# Recognizing a helical face and a strand edge on YcnE

This site on YcnE, a putative bacterial monooxygenase, poses a mixed chemical problem. Leucines lie among charged residues on a helical face, beside a loop and a strand that offer backbone hydrogen bonds. A partner has to cover nonpolar surface while compensating any polar groups it takes out of water.

Target sequence: MLMLMGYIHIDPPDIDAFVRDVQAISLSTKAEEGCLFYGITLDDRPTGRFLVAERWRDEAALTAHLARAETLAFLKTWGDRMKGDLQTYAVMEERPGFD

Starting 94-residue minibinder: MSIDTAEITATVSPDRKTVTFESPLLGFARGIIDDDLAYVIATSPSGKLLFVRFDASEDPDEAITPKSVFIWSDQAEAIRLARRIARAVKEALR

Predicted starting complex, target first:
């Protein structure tokens, strides 16, 4: 399992358009076979900071996501307007949460 | 083991729409090519994510600017690695 976590920043005047486009791509992304979790959520409006959390079954699932027409359209619109710092994790084991 | 001495090898698919990479500088890396625009997602061996968008037909030193690299905290390192990725892609497209 692959997990991605961190923050991205969007210029504050662009936040509402970005939220709208994220909502659209999130619906299609969550329907992808290899998508286990997908969230891009406004964290701090004055700085344009969004929290990113994603889980993918494997690297092949993430690669298939990048090849989708919807993903490419999103990246053509927002690709040079996002700045961030994301870390990936190769998750070897999942366990239930604490009670 | 210097970043300057390690190689990045890129392989472009027969339809010229996808690219894969092999390098000790990368944990995982995959690319999509749409016309001349390349979109590459890569990780360092430590798992830091790099996303790069560049014109694959241009000289890598010209194609890669701070605006080409979207996700990285160390800009100078990210730009150097991105230029090496772009050079590997351009070589593979010949």
């Amino acid at each position: 399992m692959l997990m991605l976590m961190g923050y991205i920043h969007i210029d504050p005047p662009d936040i509402d358009a970005f939220v709208r486009d994220v909502q659209a791509i999130s619906l299609s992304t969550k329907a992808e076979e290899g998508c286990l979790f997908y969230g891009i959520t406004l964290d701090d409006r004055p700085t344009g900071r969004f929290l990113v959390a994603e889980r993918w079954r494997d690297e092949a699932a993430l690669t298939a996501h990048l090849a989708r027409a919807e993903t490419l359209a999103f990246l053509k619109t927002w690709g040079d307007r996002m700045k961030g710092d994301l870390q990936t994790y190769a998750v070897m084991e999942e366990r239930p949460g604490f009670d | 083991m210097s970043i300057d001495t390690a190689e990045i090898t890129a392989t472009v698919s027969p339809d010229r729409k996808t690219v894969t990479f092999e390098s000790p500088l990368l944990g995982f890396a995959r690319g999509i090519i749409d016309d001349d625009l390349a979109y590459v997602i890569a990780t360092s061996p430590s798992g830091k994510l790099l996303f790069v968008r560049f014109d694959a037909s241009e000289d890598p030193d010209e194609a890669i600017t701070p605006k080409s690299v979207f996700i990285w905290s160390d800009q100078a390192e990210a730009i150097r690695l991105a230029r090496r990725i772009a050079r590997a892609v351009k070589e593979a497209l010949r």

The structures and binding effects described here all come from prediction rather than experiment. Each round makes substitutions in the running best and is compared with it.

## The strand edge and its charged neighbours

Round 1 makes K48R and S73T. On binder strand 5, K48 forms a salt bridge with target D85 and rests against Q87, while the binder's loop residue S73 hydrogen-bonds to the same aspartate. The modelled interaction gets stronger, and both substitutions are carried forward. R48 keeps the bridge, T73 only grazes target G84, and binder W72 gains packing against target M82 and G84. The loop may settle more closely, though neither substitution is tested alone.

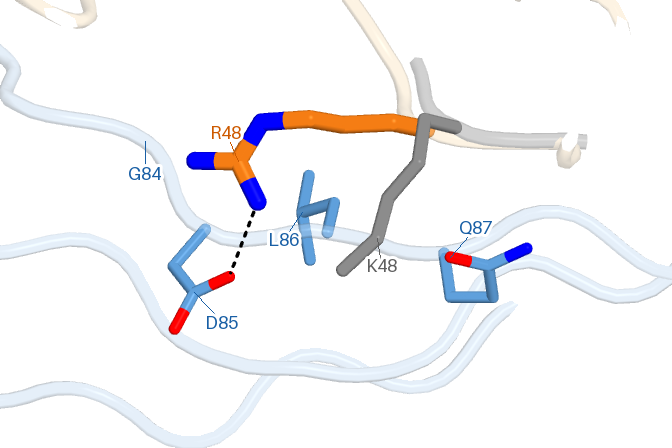
K48R beside target G84, D85, L86 and Q87, with the old side chain gray, the new one orange and target residues blue. Each close-up shows one of several predicted models, with close polar atoms joined by dashes; only those that persist from model to model count as bonds in the text.

Round 2 combines R48Y, R53Y and F70K. The arginines pair with target D85 and D80 respectively, and F70, in the binder's loop, lies against target G79 and D80. The predicted interaction is much weaker. No reliable pose emerges, so the removal of both salt bridges is only a plausible cause.

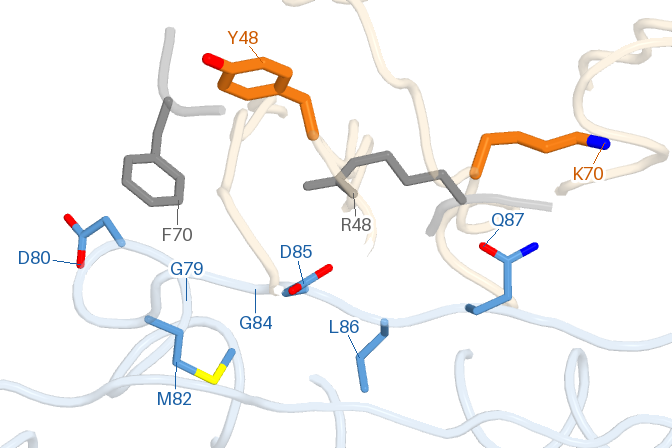
F70K and R48Y laid onto the earlier design's pose, near target G79, D80, D85 and Q87.

## The helical face

Round 3 tries D34S on strand 3, where the aspartate touches target L72 and pairs with K76. The modelled interaction weakens. S34 finds no lasting contact, and binder Y39 also loses its packing on target K76. A short, neutral serine presumably cannot hold that lysine in place.

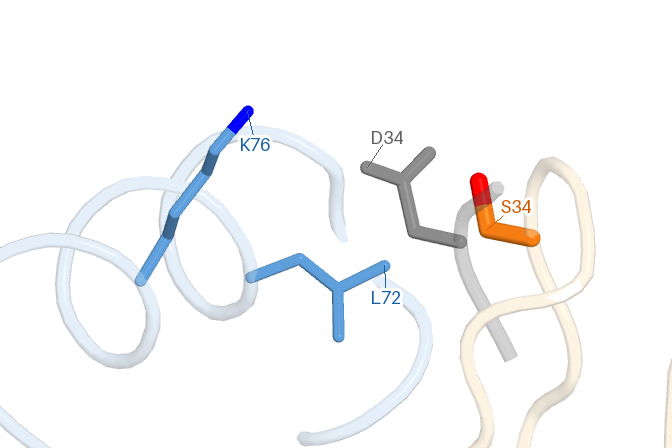
D34S with target L72 and K76.

In round 4, D34V and R53Y replace the partners of target K76 and D80, and S46V alters a loop residue whose backbone bonds to target Q87. The result is a weaker modelled interaction. V46 retains the backbone bond, but V34 has no steady partner, Y53 leans on target K76, and the pose shifts. A new bridge from binder R30 to target E59 apparently fails to repay the two lost.

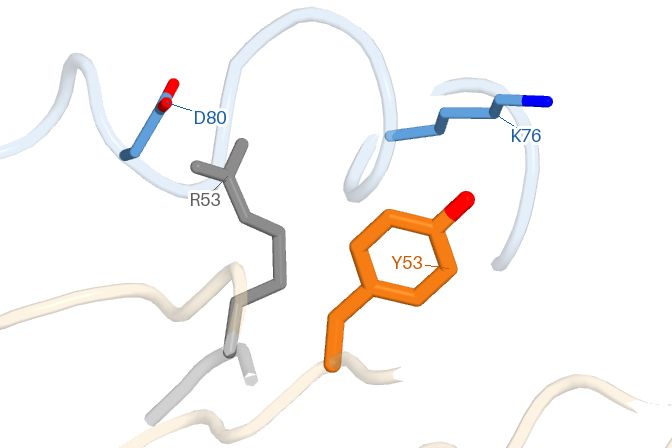
R53Y with target K76 and D80.

Round 5 introduces F28R on strand 3, replacing a ring that lies against target E59, L62 and L66. Predicted binding weakens. R28 forms a salt bridge with E59 but leaves both leucines, suggesting that an ion pair is a poor exchange for nonpolar contact here.

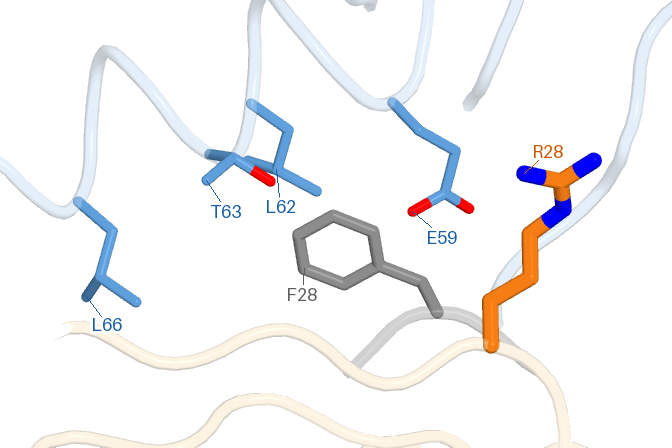
F28R with target E59, L62, T63 and L66.

Round 6 brings together I32M, R48N and R53N. I32, on strand 3, contacts target L66, A67 and L72, and the arginines bridge to target D85 and D80. The modelled interaction becomes far weaker, with no dependable pose to inspect. As in round 2, both positive charges are gone, although the flexible methionine may also contribute.

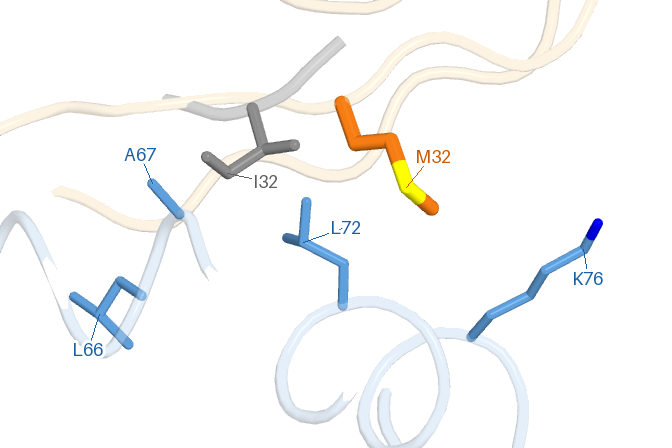
I32M with target L66, A67, L72 and K76.

## Along binder strand 5

Round 7 makes F51Y, adding a hydroxyl to a ring that rests on target L75 and G79. This weakens the modelled interaction. Y51 keeps G79 but loses L75, perhaps because accommodating the polar group displaces the ring.

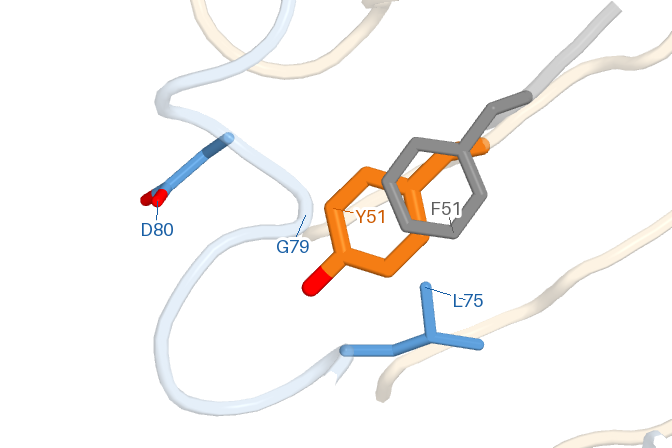
F51Y with target L75, G79 and D80.

Round 8 changes the same ring with F51Q, alongside R53K at the bridge to target D80 and D74Y at a loop position that skims target K83. The predicted interaction comes out weaker. K53 preserves the bridge and Y74 remains peripheral, while Q51 only brushes target L75 and M82. Lost aromatic packing seems the likeliest cause.

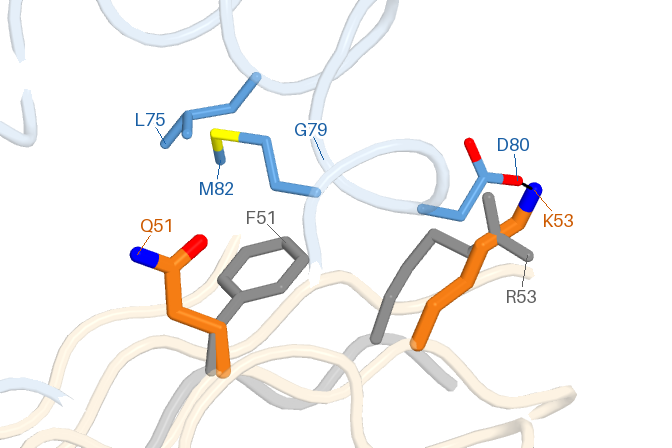
R53K and F51Q with target L75, G79, D80 and M82.

Round 9 tests F51N alone, again replacing the ring over target L75 and G79. The modelled interaction loses strength. N51 makes no persistent contact, which supports the inference that this patch favors a large, wholly nonpolar side chain.

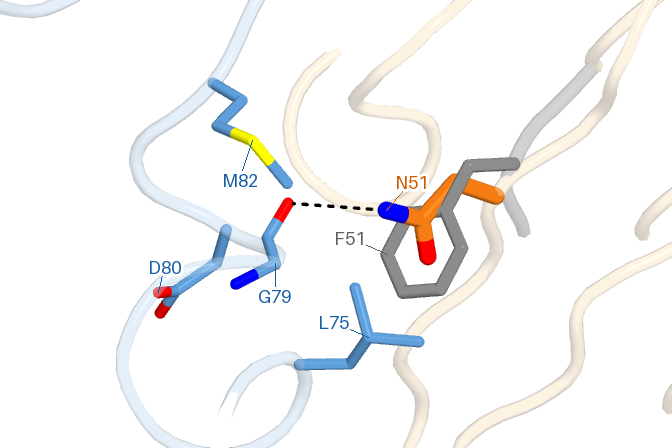
F51N with target L75, G79, D80 and M82.

Round 10 pairs G47L with R48G. The backbone of G47 hydrogen-bonds to target Q87 and T88, and R48 bridges to target D85. A weaker predicted interaction follows. L47 loses the backbone bonds, and G48 merely grazes target T88. Leucine may disfavor a backbone shape open to glycine, but that cannot be separated from the missing charge.

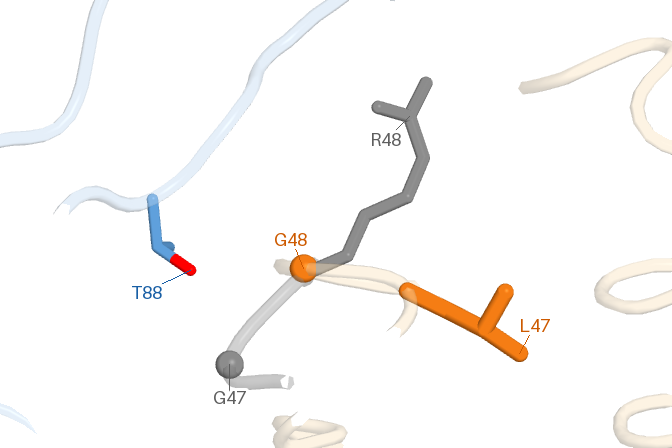
G47L and R48G near target T88, with the old binder laid onto the new pose.

## The leucine patch and the binder's loop

Round 11 makes F28P, removing the ring that contacts target E59, L62 and L66. The modelled interaction gets much stronger, and this variant replaces the round 1 design as the running best. P28 sits against target E59, L62 and T63, while nearby binder R30 moves from target T63 to A67 and L72. Unlike arginine, proline keeps contact with L62, and its compact, rigid ring may let the strand sit more favorably. The contacts alone do not explain the size of the gain.

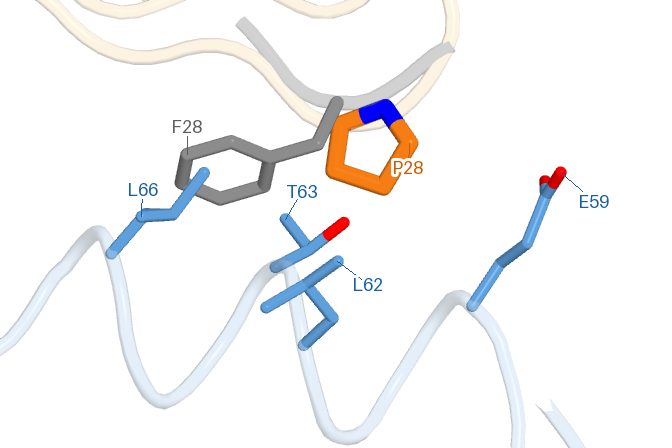
F28P with target E59, L62, T63 and L66, the old binder laid onto the new pose.

Round 12 applies I41T, T43L and R53K. On strand 4, I41 contacts target L66 and L75 and T43 scarcely reaches target T88, while R53 on the next strand pairs with target D80. The interaction weakens in the model. T41 keeps only L75, L43 packs against T88, and K53 holds the bridge. Reduced cover of L66 or extra bulk at binder position 43 could be responsible.

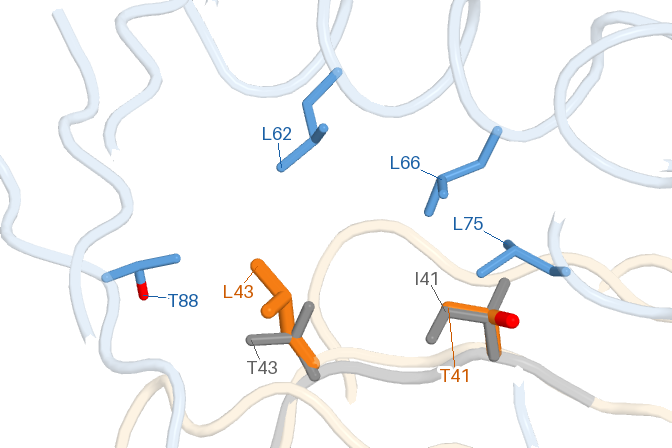
I41T and T43L with target L62, L66, L75 and T88.

Round 13 joins P28F to F70G. The proline touches target E59, L62 and T63, and the loop phenylalanine lies on target D80. The predicted interaction weakens sharply. F28 contacts target L62 and L66, G70 makes only glancing contacts, and binder R30 loses target L66, A67 and L72. Undoing the proline substitution probably explains much of the decline.

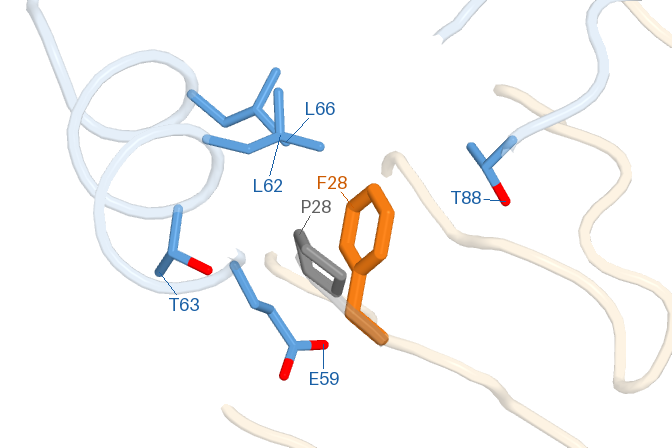
P28F with target E59, L62, T63, L66 and T88.

Round 14 replaces the same proline through P28F and adds T43L, where threonine lightly touches target T88. Modelled binding is far weaker, and the binder cannot be placed with confidence. Since the round 1 design has a defined pose with F28, leucine at position 43 probably adds a penalty of its own.

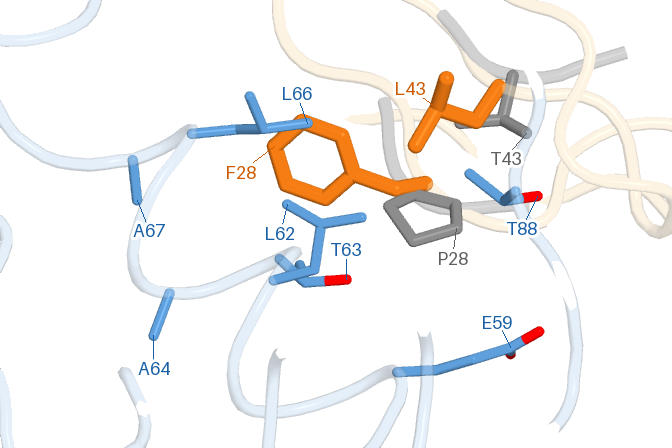
P28F and T43L laid onto the earlier design's pose, near target E59, L62, L66 and T88.

Round 15 shortens three side chains with R30S, F51A and I71G. R30 lies across target L66, A67 and L72, and F51 covers target L75, G79 and D80. In the loop, I71 packs against target M82 and L86 and shares backbone bonds with M82 and G84. The modelled interaction is greatly weakened. S30 still touches L66 and A67 and bonds to the backbone of L66, but A51 and G71 hardly reach the target. Lost hydrophobic packing and a looser loop are likely contributors.

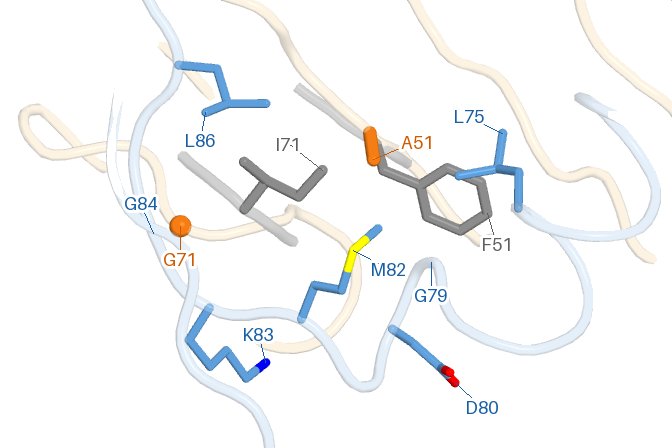
I71G and F51A with target L75, G79, D80, M82, G84 and L86.

Round 16 combines I41T, R53K and F70G. I41 rests on target L66 and L75, while R53 and F70 both contact target D80. The predicted interaction strengthens, and all three substitutions are kept. T41 touches both leucines, K53 maintains the bridge, and G70 makes only slight contact. Binder I71 gains a backbone bond to target D85, and binder W72 and T73 gain packing on target D85 and K83. Glycine may free the loop to follow the target's backbone, although no round isolates that effect.

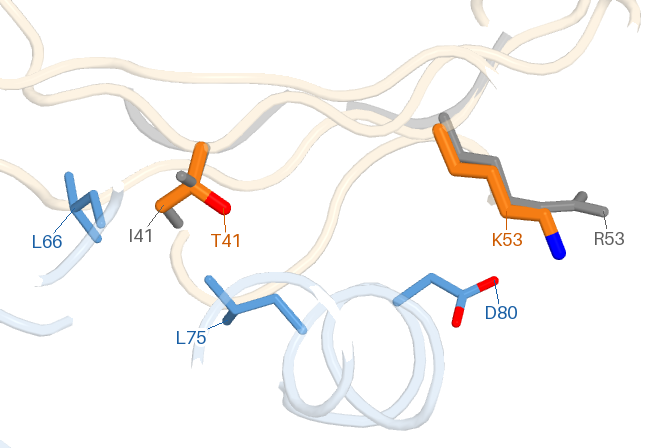
I41T and R53K with target L66, L75 and D80.

## The assembled interface

The best design overall comes from round 16. It carries F28P, I41T, K48R, R53K, F70G and S73T, and its modelled interaction is much stronger than that of the start.

Final sequence: MSIDTAEITATVSPDRKTVTFESPLLGPARGIIDDDLAYVTATSPSGRLLFVKFDASEDPDEAITPKSVGIWTDQAEAIRLARRIARAVKEALR

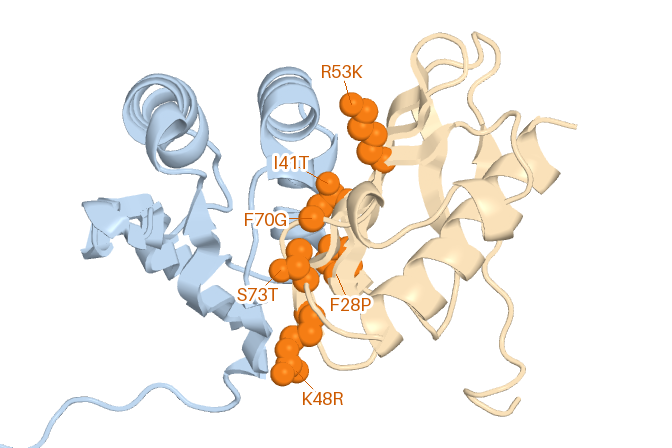
The final complex, with the target pale blue, the binder pale orange and side chains that differ from the start as orange spheres.

On the helical face, the predictions favor proline at binder position 28, against target L62, over phenylalanine or arginine. They favor phenylalanine at 51, over target L75 and G79, and aspartate at 34, opposite target K76. Positive side chains at 48 and 53 appear to suit target D85 and D80, with either lysine or arginine able to form each bridge.

Along the target's loop and strand, the favored design pairs its backbone through G47, L49, I71 and T73, with L49 and I71 adding nonpolar packing. Threonine at 41 and glycine at 70 are supported only in combination. The predictions argue against polar or small residues at 51, against neutralizing the salt bridges and, more tentatively, against leucine at 43 or 47.